# Reading a nanobody interface with the toxin HicA, swap by swap

The starting design was a 114-residue nanobody set against the bacterial toxin HicA, with all three CDRs and part of the framework in contact.

Target: MTSFKPKEVVKILRKLGFTEKRQKGSHLIMYNPNSNITIPVPMHSKDLKKGLLKGIIKDAESTEKEFLKLK

Starting design: QVQLQESGGGLVQAGGSLRLSCAASGSTSGIELMGWYRQAPGKQREFVAISGDGDAEYAGSVKGRFTISRDNAKNTVYLQMNSLEPEDTAVYYCNVLDPDDQYWGQGTQVTVSA

The two are predicted to dock like this:
């Protein structure tokens, strides 16, 4: 699985209609008002672990292919 | 590693209430967020609520009916579910996040009869 950093994921989620709702500790809460989906994203400088990234992609109702296109 | 133990699920009639609990054990010092997701048969897992330090976020569909709370001394998160509707029927999963990873419980079934 291709690696993504938290800021890249936030940018992709914004392109998918998510907005930044609130920071909670090291996590940024992203919210899509059209789908009513909420996704916490850890805001560190390292690549996201594969399991966490896979969960985010699934929760965003997206695919790895779509995330790669929007990177 | 964090281990999660959920409890409190069951069968309840519409309009009723349940309280879910999830206790975290193991490497708990790094836990930042604790929360709940749910998955109904044939549907994608959906966010329900998440609690950080002193505040909470809720899915729109449960806001005003569900209340999340934490006992940090016990590393336990609770979900008080009031005014339950048949649409709330799902397996409820405890979710715990540290800065690097997330952990899931095994789930507890909540069934709301009409």

The structures, like every gain, loss and neutral result below, were computed rather than measured. Numbering is sequential along each chain, not by an antibody scheme.

In the binder's CDR1, Glu32 hydrogen-bonded to the target's Ser26 and His27, while Leu33 rested against Lys24 and His27. CDR2 pointed Asp55 and Glu57 at a basic target strand carrying Lys21, Arg22 and Lys24. CDR3 lay across HicA's His27, Pro40, Lys49 and Leu52. From the framework, Gln44 and Arg45 reached the target helix at Lys58 and Asp59, and Phe47 met the target's Thr38.

Each variant was compared with the working design, meaning the best so far.

## 1. E32Y

The model said E32Y weakened the interface. Glu32 had hydrogen-bonded to the target's Ser26, backbone included, and to His27. With tyrosine, no reliable pose emerged. Presumably a bulky ring could not replace a carboxylate at that polar loop.

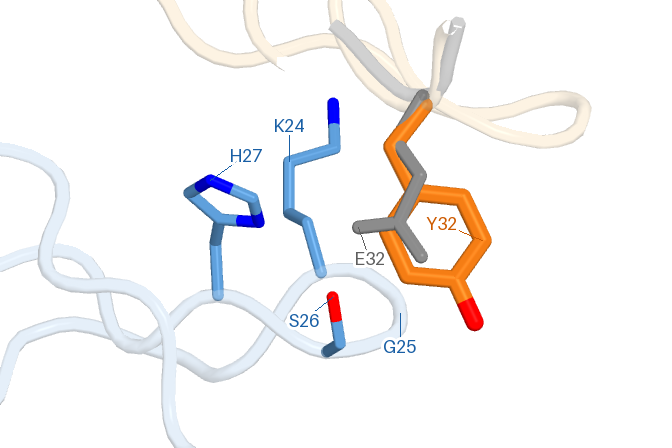
E32Y beside target Ser26 and His27, with the old side chain gray, the new one orange and target residues blue. Only one of the repeated predictions is pictured each time, with dashes for its possible hydrogen bonds; a bond that most other predictions lack is treated as absent in the text.

## 2. E32D, D55I and E57N

With E32D, D55I and E57N tried together, predicted binding dropped. The swaps shortened the acid facing HicA's Ser26 and removed both CDR2 charges paired with its basic strand. The binder could not be placed with confidence, and no single swap could be blamed.

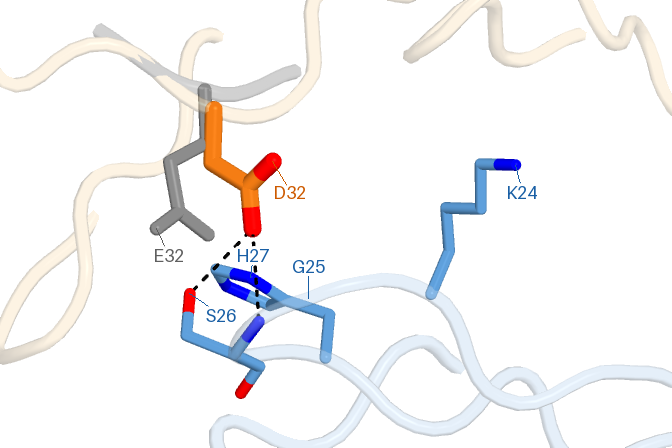
E32D beside target residues Lys24 through His27.

## 3. D55N

The computed verdict on D55N was a roughly equivalent binder, so it was not kept. Asp55's salt bridge to the target's Lys24 gave way to a hydrogen bond from Asn55's backbone, and binder Asp100 settled against target Lys49. The charge at 55 looked dispensable.

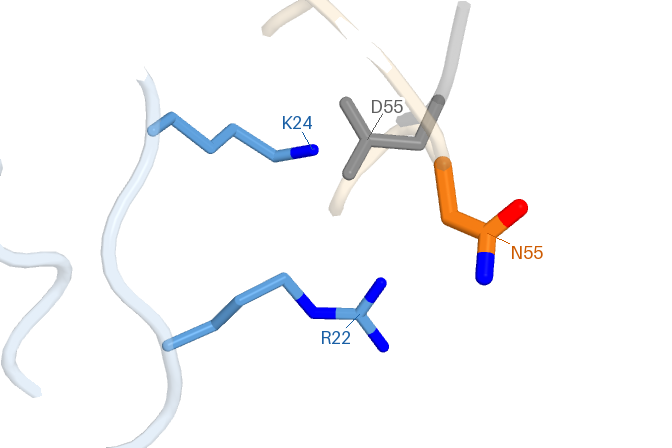
D55N with target Arg22 and Lys24.

## 4. E32V, L97I and D100G

Per the model, combining E32V, L97I and D100G lowered affinity. Valine could not make Glu32's side-chain hydrogen bonds, isoleucine reshaped a residue that had touched HicA's His27 and Pro40, and glycine replaced an aspartate that had only grazed the target. No trustworthy pose resulted, and the effects could not be separated.

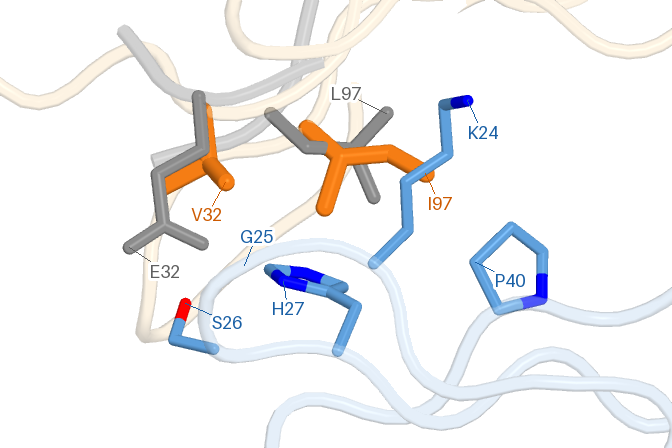
E32V and L97I near target Ser26, His27 and Pro40.

## 5. E32H

When E32H went into the working design, predicted binding weakened. Histidine can form hydrogen bonds, yet the complex had no dependable pose. Polarity alone apparently did not reproduce glutamate's hold on the target's Ser26 and His27.

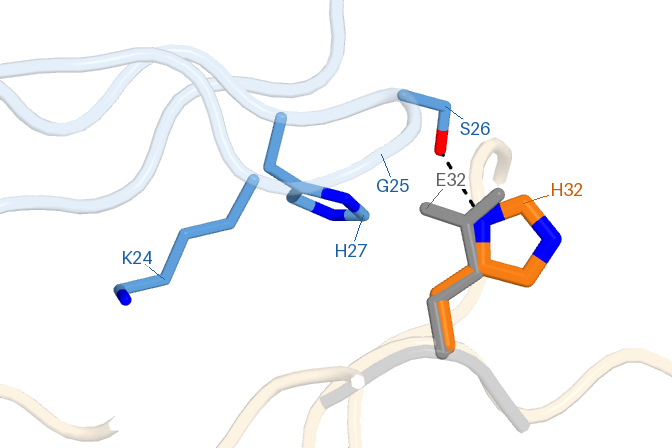
E32H next to target Gly25, Ser26 and His27.

## 6. E32T

The model reported a weaker interface for E32T. Placement was again uncertain, but threonine is short and neutral, and plausibly could not span the gap to HicA's Ser26 and His27.

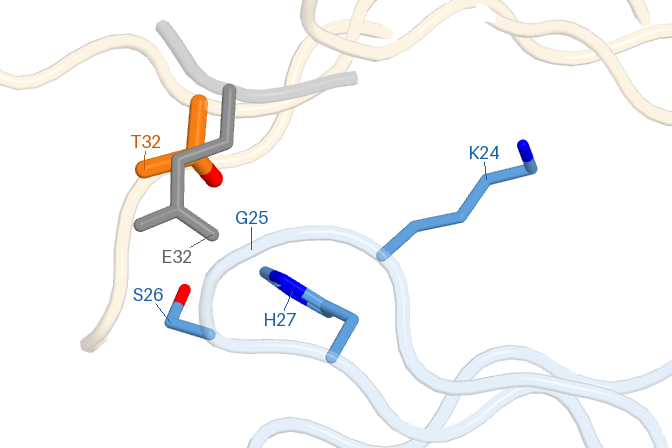
E32T alongside target Lys24 through His27.

## 7. Q102R

Q102R was tried, and binding rose, per the model. In CDR3, Gln102 had leaned on the target's Leu52. Arginine kept that contact and added a salt bridge to the target's Asp59. Its long, greasy stem and charged tip seemed well matched to this helical surface, and Q102R joined the working design.

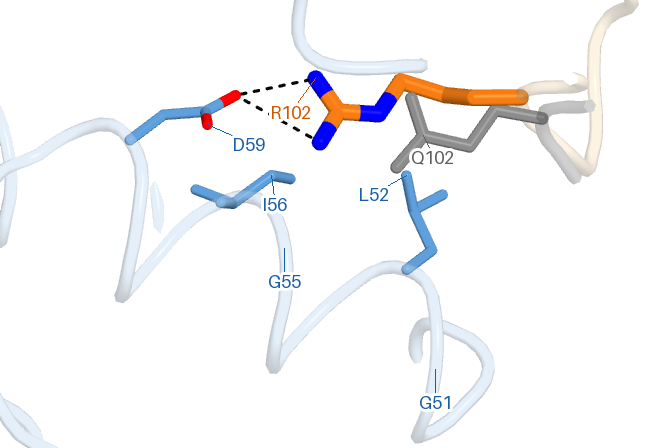
Q102R with target Leu52, Ile56 and Asp59.

## 8. E57W

For E57W, the predicted verdict was an impaired binder. Glu57 had formed salt bridges with HicA's Lys21 and Arg22. Tryptophan lay against both and reached Ile29, while binder Asp100 picked up target Lys49. The new packing apparently did not repay the lost charge pairing.

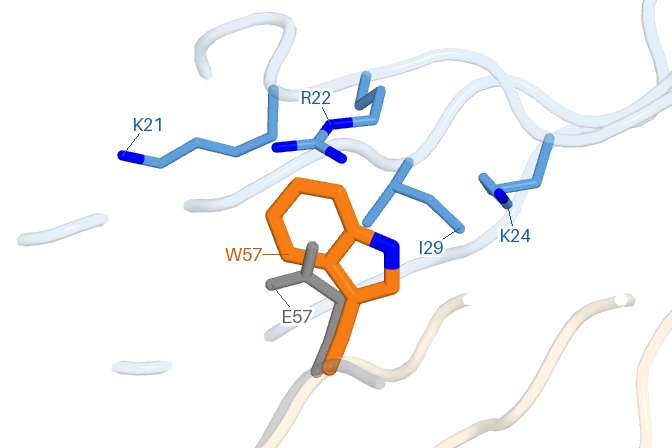
E57W among target Lys21, Arg22, Lys24 and Ile29.

## 9. E32M

According to the model, E32M reduced affinity. Methionine touched the target's His27 but made none of glutamate's hydrogen bonds. New CDR3 contacts, from Pro99 to target His44 and from Asp100 to target Lys46 and Lys49, did not make up the difference. Length without a carboxylate seemed insufficient.

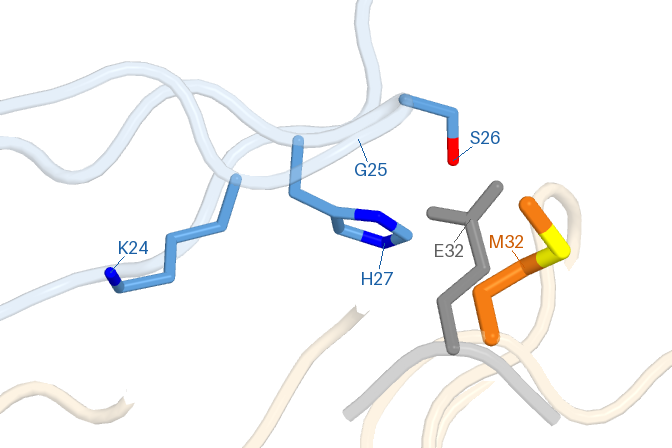
E32M near target Ser26 and His27.

## 10. L33W

Introducing L33W weakened modelled binding. Tryptophan kept leucine's contacts with HicA's Lys24 and His27, reached Ile29 and hydrogen-bonded to the Lys24 backbone. CDR3 gained contacts too, although binder Glu57 stopped packing against Lys24. The contacts did not readily explain the result; crowding was one possibility.

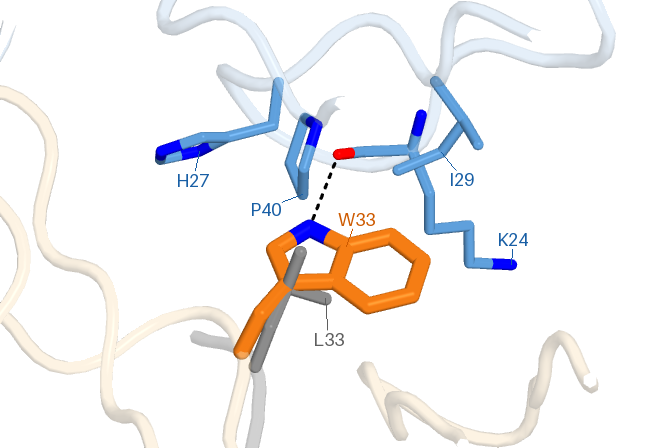
L33W with target Lys24, His27, Ile29 and Pro40.

## 11. L97Q

The model said L97Q strengthened the interface. Leu97 in CDR3 had touched the target's His27 and Pro40, whereas glutamine kept only Pro40. Meanwhile, binder Glu32 packed against His27, Leu33 reached Pro40, and Pro99's backbone hydrogen-bonded to target His44. The benefit may have come from letting these residues settle closer. L97Q was carried forward with Q102R.

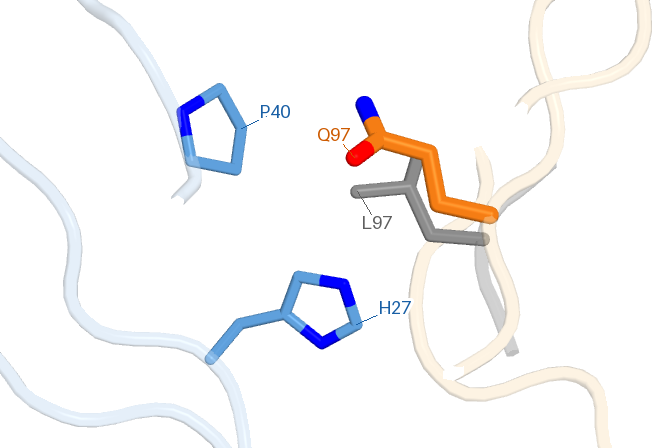
L97Q beside target His27 and Pro40.

## 12. G52E

When G52E was tried, predicted binding fell sharply. Gly52 in CDR2 had only brushed HicA's Lys24. The new glutamate took over the hydrogen bonds to the target's Ser26 and His27, and binder Glu32 lost them. Despite added contacts from binder Ala56 and Gln97, two acids competing for one site probably distorted the fit.

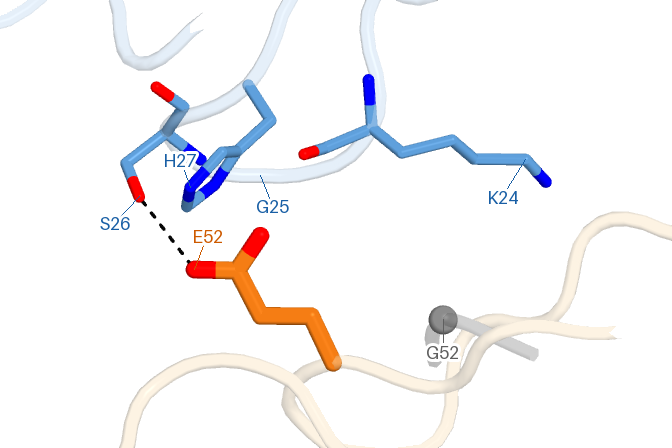
G52E with target Lys24, Ser26 and His27.

## 13. P99G

The computed verdict on P99G was a poorer binder. The backbone hydrogen bond from this CDR3 position moved from target His44 to His27. Binder Asp100 gained contacts with target His44 and Lys49, but Glu32 lost its packing against His27. Trading rigid proline for flexible glycine may have loosened a useful loop shape.

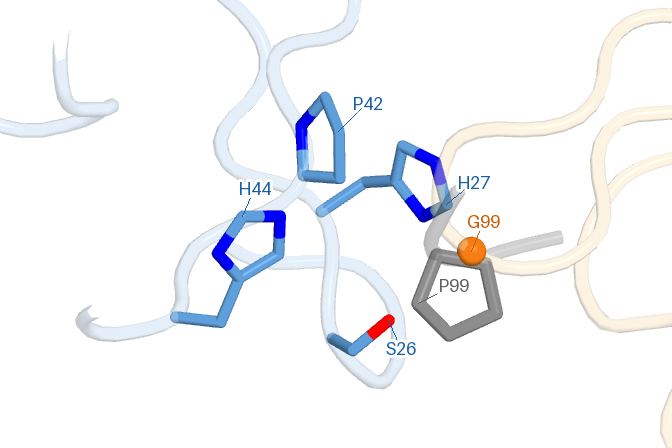
P99G near target His27, Pro42 and His44.

## 14. L33A

Per the model, L33A lowered affinity by a wide margin. Leu33 had nestled among HicA's Lys24, His27 and Pro40, and alanine gave no credible pose. A methyl group likely left too much of that space empty.

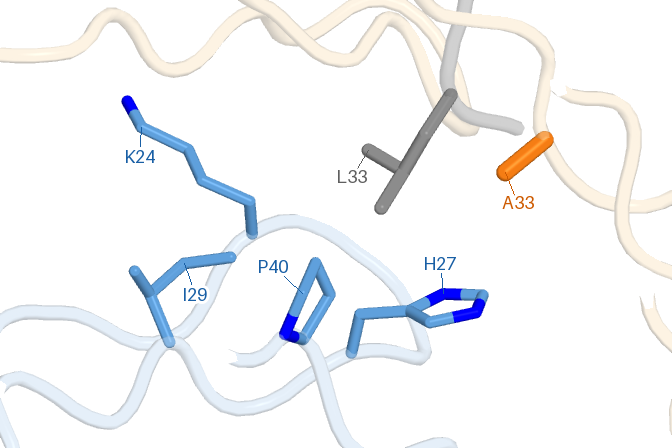
L33A among target Lys24, His27, Ile29 and Pro40.

## 15. D55G, E57D and D101E

When D55G, E57D and D101E were introduced together, predicted binding improved, and all three were kept. Asp55 had by then been pairing with the target's Arg22 and Lys24; glycine offered a backbone hydrogen bond to Lys24 instead. Asp57 retained the salt bridges to target Lys21 and Arg22, added one to Lys24 and packed against Arg22 as well. Glu101 merely skimmed target Lys49, where Asp101 had formed a salt bridge.

One compact acid may have served the basic strand better than two, but no variant isolated these swaps.

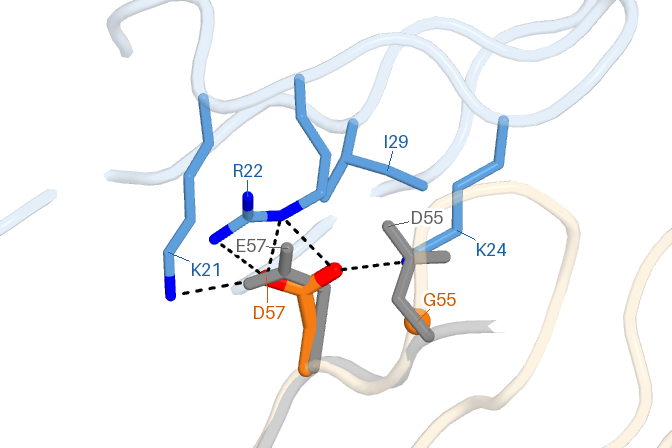
E57D and D55G with target Lys21, Arg22 and Lys24.

## 16. R102L

The model indicated that R102L greatly weakened the interface. Leucine still touched HicA's Leu52 but could not pair with Asp59. Binder Gln44 and Asp98 lost their hydrogen bonds to target Lys58 and His27, respectively, and binder Arg45 ended up near the like-charged Lys58. Arginine's salt bridge had probably helped seat the wider interface, and Arg102 stayed.

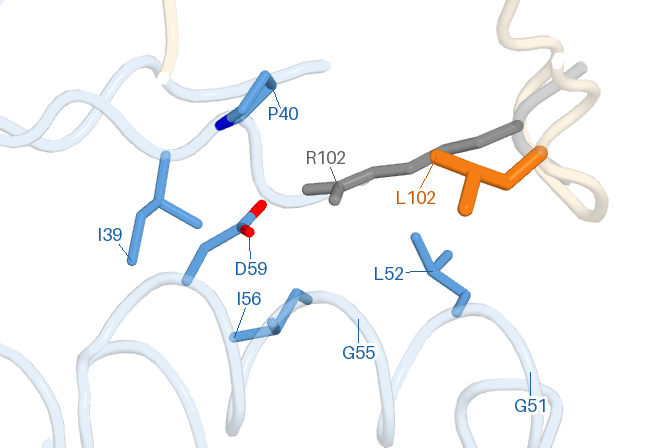
R102L with target Leu52, Ile56 and Asp59.

## The final design

The best design came from variant 15 and carried D55G, E57D, L97Q, D101E and Q102R. It was predicted to bind far better than the start, with moderate confidence in the modelled interface.

Final design: QVQLQESGGGLVQAGGSLRLSCAASGSTSGIELMGWYRQAPGKQREFVAISGDGGADYAGSVKGRFTISRDNAKNTVYLQMNSLEPEDTAVYYCNVQDPDERYWGQGTQVTVSA

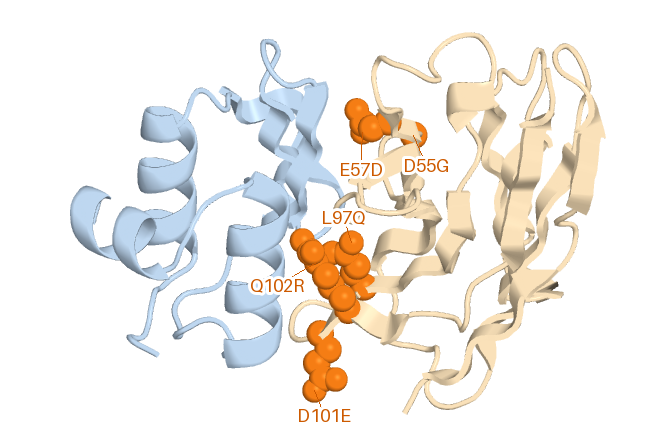
The final complex, with HicA pale blue, the binder pale orange and side chains that differ from the start as orange spheres.

## What HicA wants from a binder

Around the target's Ser26 and His27, the predictions favored a long, hydrogen-bonding acid at binder position 32, where every replacement tried alone fared worse. Position 33 suited a medium hydrophobe, with leucine ahead of both alanine and tryptophan.

Elsewhere they favored complementary charge: an acid at 57 facing HicA's Lys21, Arg22 and Lys24, and arginine at 102 spanning its Leu52 and Asp59. Position 55 needed no charge. In CDR3, glutamine beat leucine at 97, and proline beat glycine at 99.

The predictions argued against a rival acid at binder position 52, tryptophan at 33 or 57, and trading the salt bridges at 57 or 102 for hydrophobic contact alone.